# Editing an antibody against a halobacterial translational repressor

The binder, an antibody Fv, covers two helices, a strand and adjoining loops on its target, the cytotoxic translational repressor of a toxin-antitoxin stability system from Halobacteria. All complexes here are modeled, so every contact and binding outcome is a prediction.

Target: MGHNIELTETLVASLEQLEKQDAKRILNKLEDIEDFPEHFLDRLKNHPGYKLRVGDFRVLVDWDKGEQILYAIDVFERKKEYRELGKYREVWGSWRDD

Starting design: VH: EVQLVQSGAEVKKPGESLKISCKGSGYTFRGGKIAWVRQMPGKGLEWMGMINLIFSDIRYSPSFQGQVTISADKSITTAYLQWSSLKASDTAMYYCARGNLGLGSALYYWGQGTLVTVSS VL: DIVMTQTPLSSPVTLGQPASISCRSSQSLLKSDGNNLLSWLQQRPGQPPRLLIYKASNRASGVPDRFSGSGAGTDFTLKISRVEAEDVGVYYCMQYLQAPLTFGGGTKVEIK

Predicted structure:
């Protein structure tokens, strides 16, 4: 059974800053994982979230296994991962509206 | 909750212009796709086209290319379908539907419909 | 364009009895990832369409388990195991493998 994929406003804003080709590649990869997210997602160290690798980019994902929803939260270059993850520690899950 | 709320019914004469709307709420509007579907009285469903809001890409069904214009205003989370010159054969129910990633093009969420009646 | 053909046009059914609706596509709906991009929609009288089934066999959220989809390639079936009064309406198959998205002609399910 597949997962619904929800994009946050932050993810969309980040995609708009990227070259169109890169943004399309990221969105295509998100669609590819809907049936088997465990195969593609890596659990983050000391963080409740997951990451999806897309070339030099990393997509921050909140995987709601109970509702079968993948929340795509943000995208950044792999070099910036440590810095960008810090932004989300205090607000984790705030995009889940229910 | 995800909602698509469409503008009210319209009664028009041939040759008049019209723009109907579909307002999305309860989700990230500019991260999705909005499709338009026509249902003529007593008939089935016809996909008219869609707009991909991330890329601002518009795709029309060949049957509707040049017949209608699809657009959106992301600042008020609203998609539009418009005619420059209506014909009696445009009399139909018009639905907007949300495509999304994952379940996207499956048209998971539907508006309530806008009835357009074009008669002389 | 992918042509979608539905049968029957009308399916009068006794309450509590099964209904079966067939949908055939003019070309395979199988995507390279192994999914068949075929959905089933229900349109109750006076209401907008509602998604029942996606990827040929997956029930959408909130859809009762008496609805099931099956099939692959070019041949697909929607089954209602025990028809209830609320199931009256028109059912459409839709392919979403490629644009333009296309629908079957519809099957009216009604209580006899």
């Amino acid at each position: 059974m597949g997962h619904n994929i929800e994009l946050t406003e932050t993810l969309v804003a980040s995609l708009e800053q990227l070259e169109k080709q890169d943004a399309k590649r990221i969105l295509n990869k998100l669609e590819d994982i809907e049936d088997f997210p465990e195969h593609f997602l890596d659990r983050l160290k000391n963080h409740p979230g997951y990451k999806l690798r897309v070339g030099d980019f990393r997509v921050l994902v909140d995987w709601d296994k109970g509702e079968q929803i993948l929340y795509a939260i943000d995208v950044f270059e792999r070099k910036k991962e440590y810095r960008e993850l810090g932004k989300y520690r205090e607000v984790w899950g705030s995009w889940r509206d229910d | 909750e995800v909602q698509l709320v469409q503008s009210g019914a319209e009664v028009k004469k041939p040759g008049e212009s019209l723009k109907i709307s579909c307002k999305g709420s309860g989700y990230t509007f500019r991260g999705g796709k909005i499709a338009w579907v026509r249902q003529m009285p007593g008939k089935g469903l016809e996909w008219m086209g869609m707009i991909n809001l991330i890329f601002s890409d518009i795709r029309y069904s060949p049957s509707f290319q040049g017949q209608v214009t699809i657009s959106a205003d992301k600042s008020i989370t609203t998609a539009y379908l418009q005619w420059s010159s209506l014909k009696a054969s445009d009399t139909a129910m018009y639905y907007c539907a949300r495509g999304n990633l994952g379940l996207g093009s499956a048209l998971y969420y539907w508006g309530q419909g806008t009835l357009v009646t074009v008669s002389s | 364009d992918i042509v979608m053909t539905q049968t029957p046009l009308s399916s009068p059914v006794t309450l509590g009895q099964p209904a079966s609706i067939s949908c055939r596509s003019s070309q395979s709906l199988l995507k390279s990832d192994g999914n068949n991009l075929l959905s089933w929609l229900q349109q109750r009288p006076g209401q907008p369409p509602r998604l029942l089934i996606y990827k040929a066999s997956n029930r959408a959220s909130g859809v009762p388990d008496r609805f099931s989809g099956s099939g692959a390639g070019t041949d697909f079936t929607l089954k209602i195991s025990r028809v209830e009064a609320e199931d009256v309406g028109v059912y459409y198959c839709m392919q979403y493998l490629q644009a333009p998205l296309t629908f079957g002609g519809g099957t009216k399910v009604e209580i006899k």

Numbering runs sequentially along each chain. Binder residues are marked VH or VL; unmarked residues belong to the target.

## Round 1: VH G31S/L103Y, VL N58L

VH Gly31 grazes Leu7 and Val12, VH Leu103 grazes Asn4 and Glu34, and VL Asn58 just reaches Gly2. Would these edits hurt binding?

Yes, they are predicted to hurt, so the starting design stays. No reliable pose emerges to explain why.

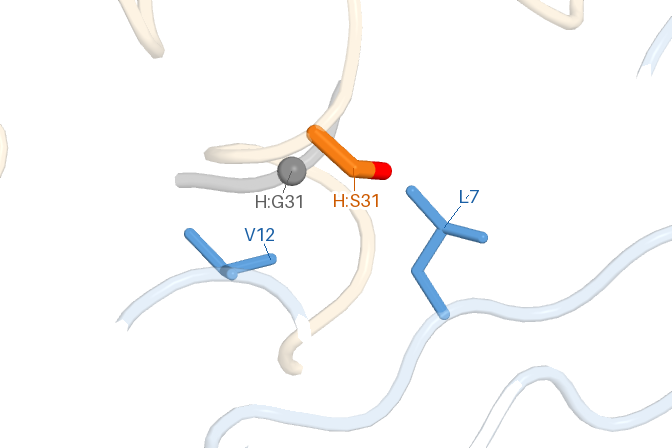
VH G31S near Leu7 and Val12, with the old residue gray, the new orange and the target's blue. These views use one predicted model apiece and draw its polar contacts as dashes; some don't hold up in repeat predictions, and the text doesn't count them.

## Round 2: VH A106P, VL D33K/N35R

Of these positions, only VL Asn35 holds the target, hydrogen-bonding to Asp35. Is the edited version a better binder?

No, it is predicted to be poorer and is dropped. VL Arg35 forms salt bridges with Glu34 and Asp35, but the pose shifts and VH Arg30 loses its hydrogen bond to Glu9's backbone. The rigid proline may distort CDR-H3.

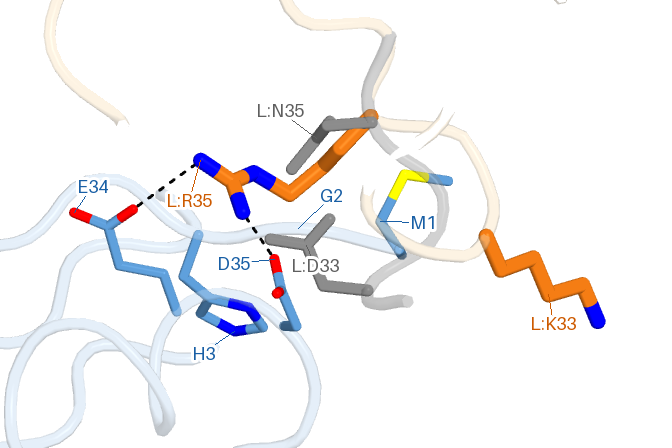
VL N35R/D33K with Glu34 and Asp35, the old binder overlaid on the new pose.

## Round 3: VH D57E/L101F, VL N35R

VH Asp57 pairs with Lys20, VH Leu101 rests on Ile5, Leu7, Leu27 and Leu30, and VL Asn35 bonds to Asp35. Do these edits weaken binding?

No, predicted binding strengthens, and all three carry forward. VH Glu57 reaches both Lys20 and Lys24, VH Phe101 adds Glu31 to its packing, and VL Arg35 forms salt bridges with Asp32 and Asp35. Broader packing and charge pairing may both contribute.

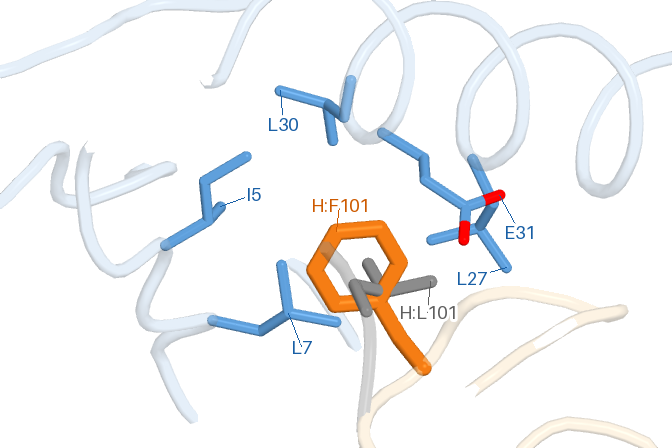
VH L101F with Ile5, Leu7, Leu27, Leu30 and Glu31, the old binder overlaid on the new pose.

## Round 4: VH G102S/G104S, VL A60F

Both VH glycines brush Glu31, while VL Ala60 has no lasting contact. Would the edits loosen the binder's hold?

No, they should help, and they are kept. VH Ser102 hydrogen-bonds to Glu31; the other two make no stable contact. Replacing flexible glycines may also steady the loop.

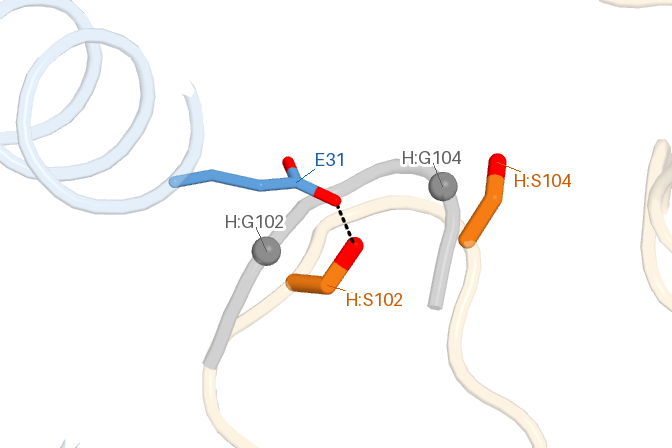
VH G102S/G104S with Glu31.

## Round 5: VL K31N/D33K/L37V

VL Lys31 skims Glu31, and the other two have no regular partner. Does this version bind better?

Yes, it is predicted to, becoming the best design so far. VL Lys33 hydrogen-bonds to Asn28, lies against Glu31 and pairs with Asp32, though VH Ser102 loses its bond. A positive charge plausibly suits this acidic patch, which the same lysine missed in round 2's shifted pose.

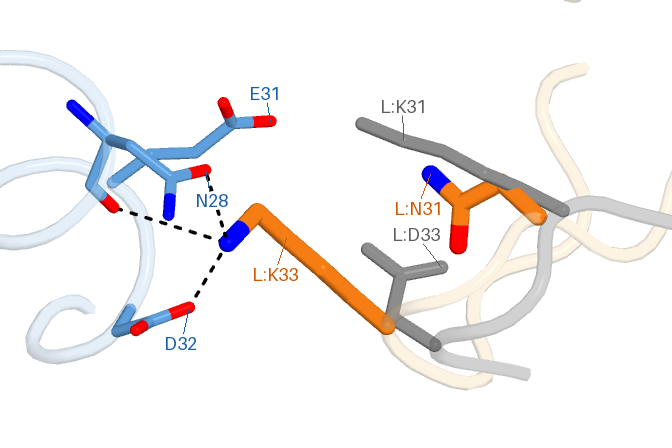
VL D33K/K31N with Asn28, Glu31 and Asp32.

## Round 6: VH T28S/F101W/S102F

VH Thr28 bonds to Leu7's backbone and lies along Leu7, Thr8 and Glu9. VH Phe101 covers the hydrophobic patch, and VH Ser102 grazes Glu31. Is binding weaker after these edits?

Yes, it is computed to be weaker, and they are discarded. VH Trp101 keeps the patch and VH Phe102 meets Glu31 and Glu34, but VH Ser28 loses its grip and VH Ile54 leaves Leu27. Those losses may outweigh the added packing.

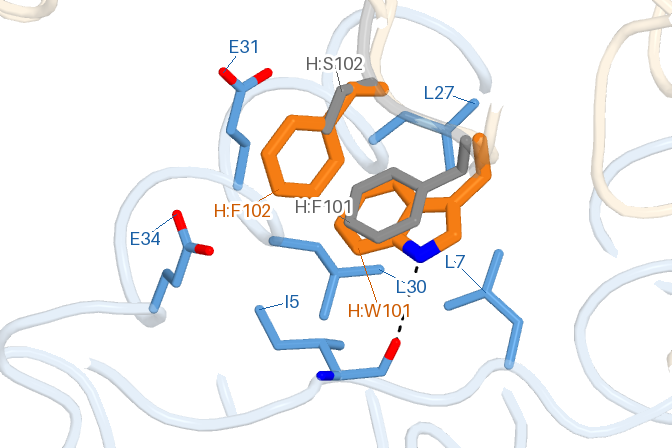
VH F101W/S102F with Ile5, Leu7, Leu27, Leu30, Glu31 and Glu34.

## Round 7: VH K33S/S102Y, VL R35N

VH Lys33 has no stable partner, and VH Ser102 brushes Glu31. VL Arg35 now pairs with Glu31, Glu34 and Asp35. Would these edits hurt?

Yes, predicted binding falls, so none stays. VH Tyr102 leans on Leu27 and Glu31, but VH Phe101 loses Leu30 and Glu31, and VL Asn35 hardly reaches Asp35. The arginine's salt bridges are probably missed.

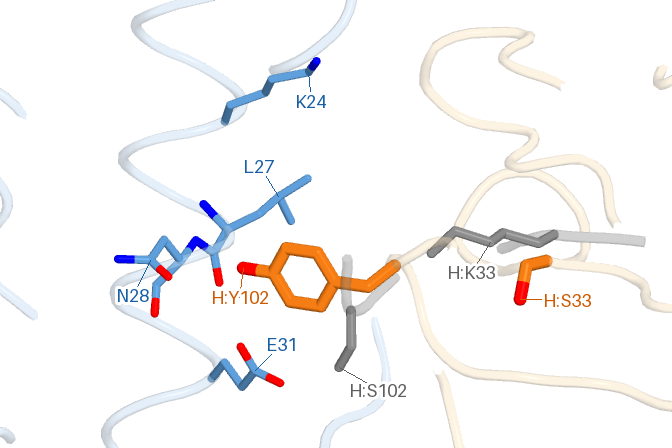
VH S102Y/K33S with Lys24, Leu27, Asn28 and Glu31.

## Round 8: VH S102T, VL K33R/R35K

VH Ser102 skims Glu31, while VL Lys33 and VL Arg35 hold the acidic patch. Is this variant the better binder?

No, the two are modeled as on par, and the earlier design stays. VH Thr102 touches Glu31, VL Arg33 pairs with Glu31 and Asp32, and VL Lys35 keeps only Asp35. Preserving both charges seems to suffice.

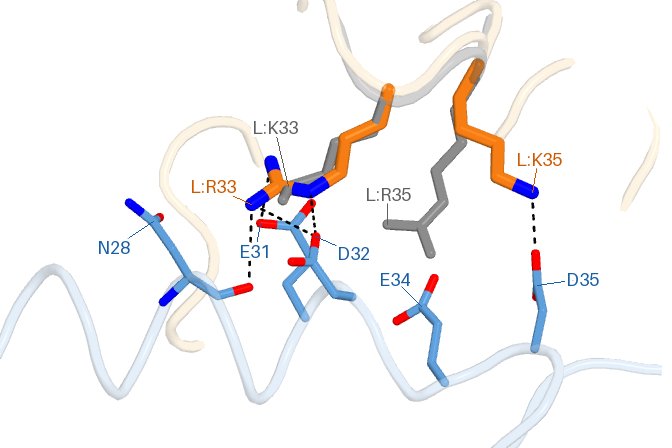
VL K33R/R35K with Asn28, Glu31, Asp32, Glu34 and Asp35.

## Round 9: VH F101H, VL K33D/R35N

VH Phe101 spans the hydrophobic patch, and both VL residues form salt bridges with the acidic one. Do these edits make a weaker binder?

Yes, a far weaker one in the prediction, and it is dropped. VH His101 loses Leu30 and Glu31, VL Asn35 forms no salt bridges, and VL Asp33 sits near Glu31 and Asp32. Repulsion likely compounds the lost contacts.

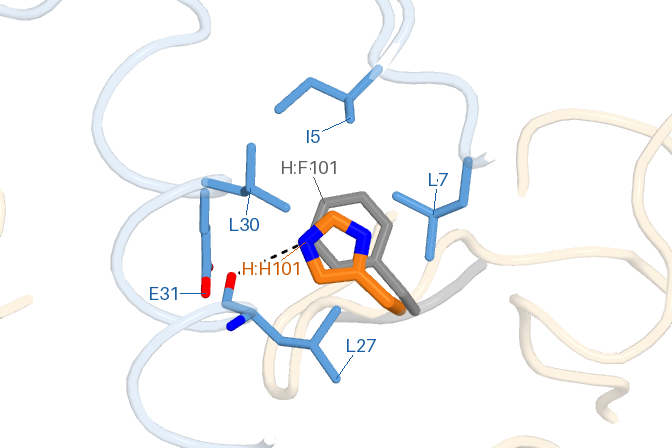
VH F101H with Ile5, Leu7, Leu27, Leu30 and Glu31.

## Round 10: VH S56D/F101Y, VL V37L

Only VH Phe101 consistently touches the target, at the hydrophobic patch and Glu31. Would these edits harm binding?

No, little effect is expected, and they are not adopted. VH Tyr101 keeps the packing and bonds to Glu34 and Glu31's backbone, while VL Arg35 loses Glu34. Gains and losses may cancel.

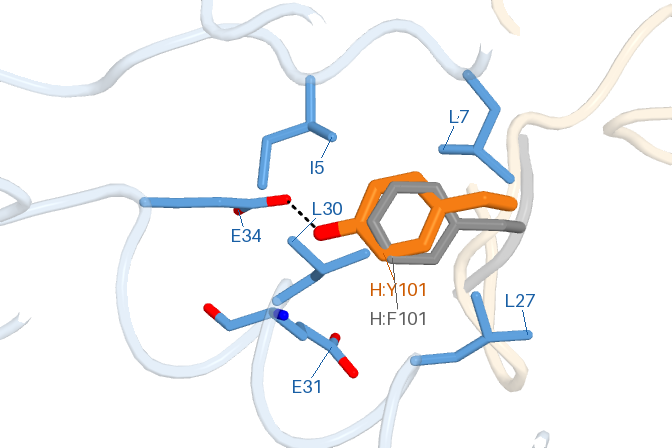
VH F101Y with Ile5, Leu7, Leu27, Leu30, Glu31 and Glu34.

## Round 11: VH T28R/F101V, VL R35H

VH Thr28 holds Leu7's backbone, VH Phe101 the hydrophobic patch and VL Arg35 the acidic one. Is this version an improvement?

No, it is predicted to bind far worse and is discarded. VH Arg28 turns to Glu6 and Asp98, VH Val101 retains only Leu7, and VL His35 merely hydrogen-bonds to Asp35. Valine looks too small for the patch.

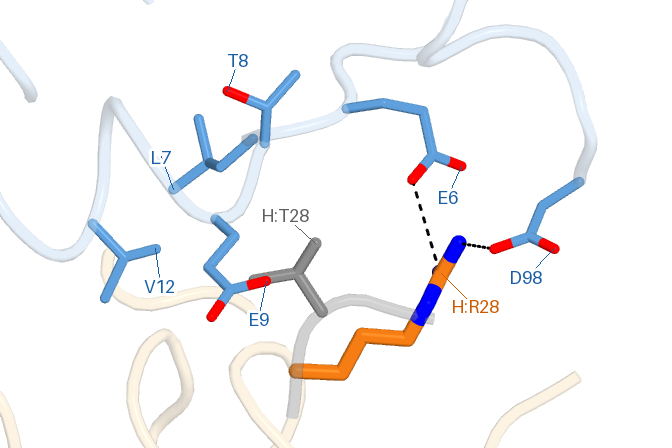
VH T28R with Glu6, Leu7, Thr8, Glu9 and Asp98.

## Round 12: VH G26R/L103H, VL K55R

VH Gly26 lacks a steady partner, VH Leu103 grazes Glu31, and VL Lys55 pairs with Glu34. Does binding weaken?

No, predicted binding is about unchanged, and the best design so far stands. VL Arg55 adds Asp35, and the VH His103 backbone bonds to Glu31. These extra contacts bring no evident gain.

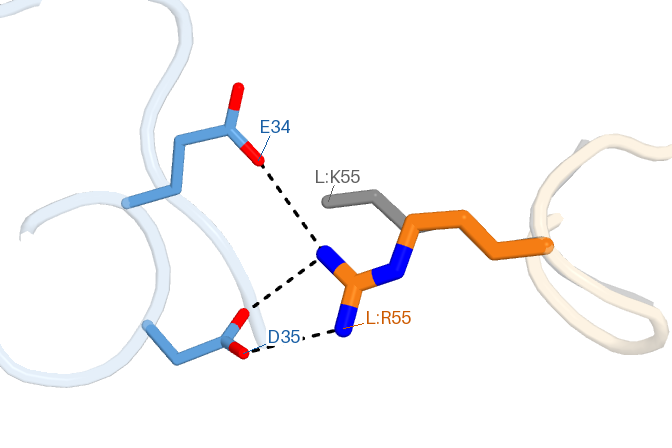
VL K55R with Glu34 and Asp35.

## Round 13: VH T28M/F29Y/R98E

VH Thr28 bonds to Leu7, VH Phe29 brushes Glu9, and VH Arg98 has no stable contact in this design. Would replacing them hurt?

Yes, it is expected to, so the originals stay. VH Tyr29 rests against Glu9, but VH Met28 disengages and VH Arg30 leaves Val12, suggesting a loosened CDR-H1.

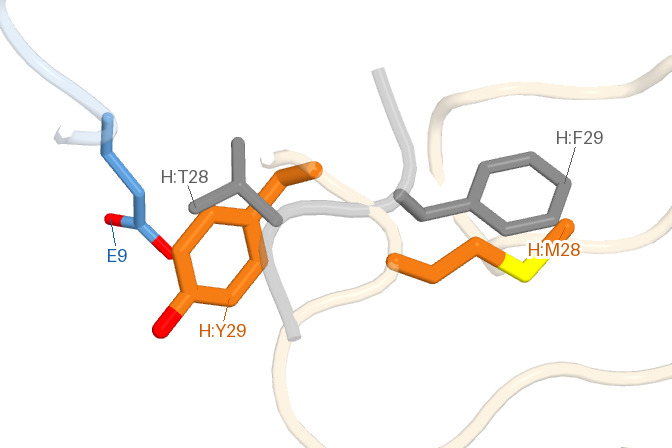
VH T28M/F29Y with Glu9, the old binder overlaid on the new pose.

## Round 14: VL N31D/K33N/R35N

VL Asn31 makes no lasting contact. VL Lys33 pairs with Asp32, and VL Arg35 with Glu31, Glu34 and Asp35. Does this variant bind better?

No, it is modeled as poorer and set aside. VL Asn33 only skims Glu31 and Asp32, and VL Asn35 lets go. Lost charge pairing is the likely cost.

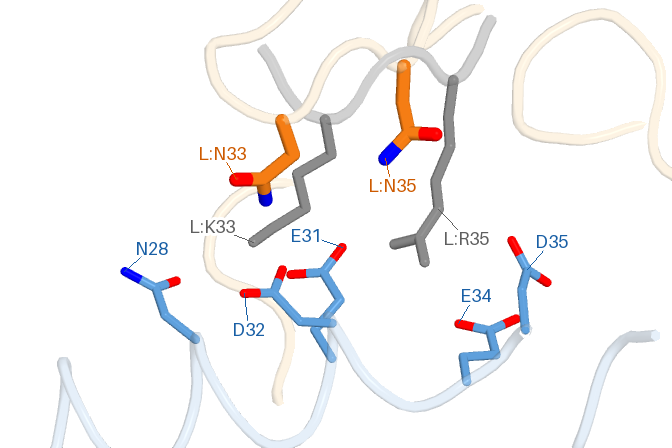
VL K33N/R35N with Asn28, Glu31, Asp32, Glu34 and Asp35.

## Round 15: VL K33N/R35N/L101H

VL Lys33 and VL Arg35 grip the acidic patch, while VL Leu101 has no regular contact. Do these edits weaken the binder?

Yes, predicted binding weakens, and they are dropped. Neither asparagine replaces the salt bridges, and VH Glu57 loses Lys24, again pointing to charge pairing.

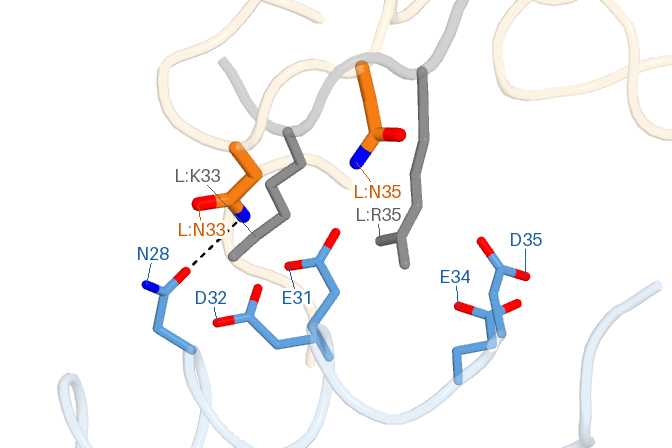
VL K33N/R35N beside Asn28, Glu31, Asp32, Glu34 and Asp35.

## Round 16: VH E57Q, VL K33N/R35N

VH Glu57 pairs with Lys20 and Lys24, and the VL residues with the acidic patch. Would these edits impair binding?

Yes, a large loss is predicted, and none is kept. VH Gln57 only brushes Lys20, and both VL positions lose their salt bridges. The steeper fall than in rounds 14 and 15 suggests that VH Glu57's charge matters too.

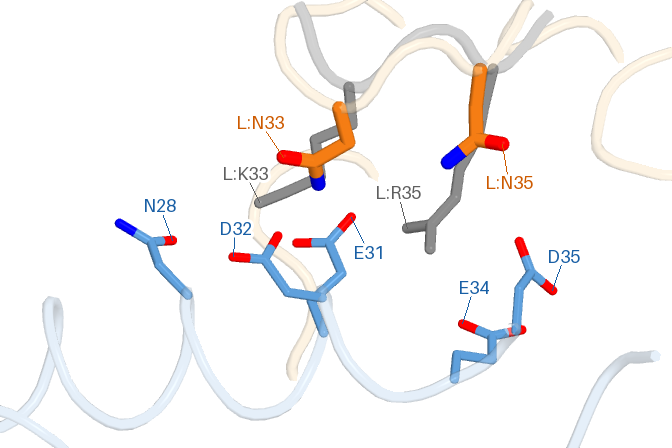
VL K33N/R35N near Asn28, Glu31, Asp32, Glu34 and Asp35.

## Round 17: VH T28D/L103R, VL R35Q

VH Thr28 bonds to Leu7, VH Leu103 grazes Glu31, and VL Arg35 holds the acidic patch. Is this a better binder?

No, it is computed to be poorer and is discarded. VH Arg103 pairs with Glu31 and Asp32, but VH Asp28 disengages and VL Gln35 only hydrogen-bonds to Glu34. The new salt bridges apparently cannot compensate.

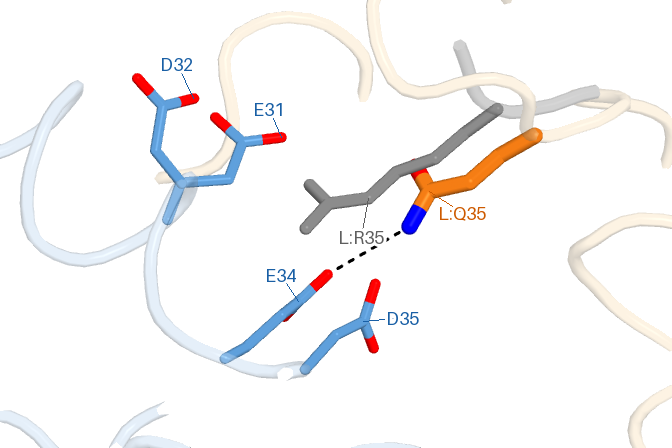
VL R35Q with Glu31, Asp32, Glu34 and Asp35.

## Round 18: VH T28Y/F55Y, VL Y54F

VH Thr28 bonds to Leu7, VH Phe55 lies across Lys20, Ala23, Lys24 and Leu27, and VL Tyr54 skims Asn4. Does binding become weaker?

Yes, it is predicted to be far weaker, so the edits are dropped. VH Tyr28 trades its partners for Glu6 and Asp98, VH Tyr55 keeps only Leu27, and VH Glu57 loses Lys20. Either tyrosine may fit poorly.

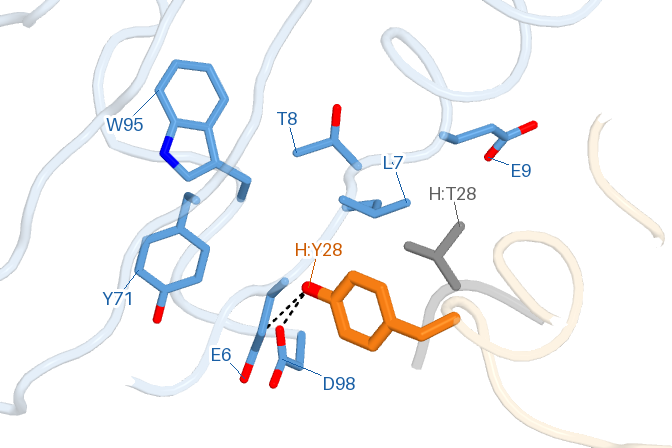
VH T28Y with Glu6, Leu7, Thr8, Glu9 and Asp98.

## VH D57E/L101F/G102S/G104S, VL K31N/D33K/N35R/L37V/A60F

The best design overall combines rounds 3, 4 and 5. Its interface is confidently modeled, and it is predicted to bind far better than the start.

Final design: VH: EVQLVQSGAEVKKPGESLKISCKGSGYTFRGGKIAWVRQMPGKGLEWMGMINLIFSEIRYSPSFQGQVTISADKSITTAYLQWSSLKASDTAMYYCARGNFSLSSALYYWGQGTLVTVSS VL: DIVMTQTPLSSPVTLGQPASISCRSSQSLLNSKGRNVLSWLQQRPGQPPRLLIYKASNRFSGVPDRFSGSGAGTDFTLKISRVEAEDVGVYYCMQYLQAPLTFGGGTKVEIK

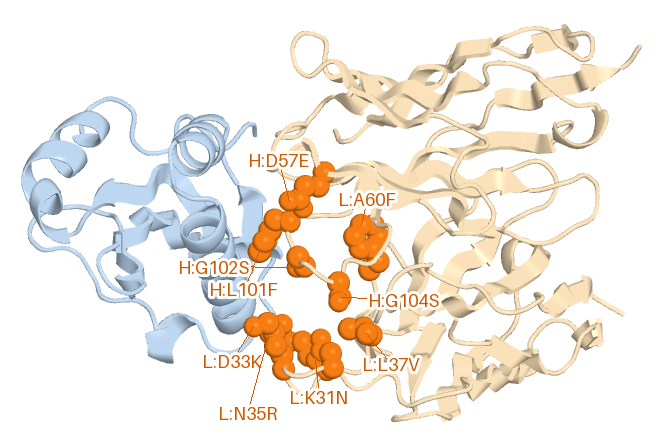
The whole complex, target pale blue and binder pale orange, with changed side chains as orange spheres.

Because edits come in groups, each position's preferences are inferred. The predictions favor phenylalanine or tyrosine at VH 101, over the patch formed by Ile5, Leu7, Leu27 and Leu30, with hydrophobic VH Ile54 and VH Phe55 alongside. They favor positive side chains at VL 33, 35 and 55, facing Glu31, Asp32, Glu34 and Asp35, and glutamate at VH 57, facing Lys20 and Lys24. VH Thr28 holds Leu7's backbone, VH Arg30 pairs with Glu9 and Glu16, and VH Lys74 also reaches Glu16.

The predictions argue against replacing VH Thr28, putting a smaller residue at VH 101, or removing the charges at VH 57, VL 33 and VL 35. Tryptophan at VH 101 and aromatic rings at VH 102 also merit caution, since they appear only in designs predicted to bind worse.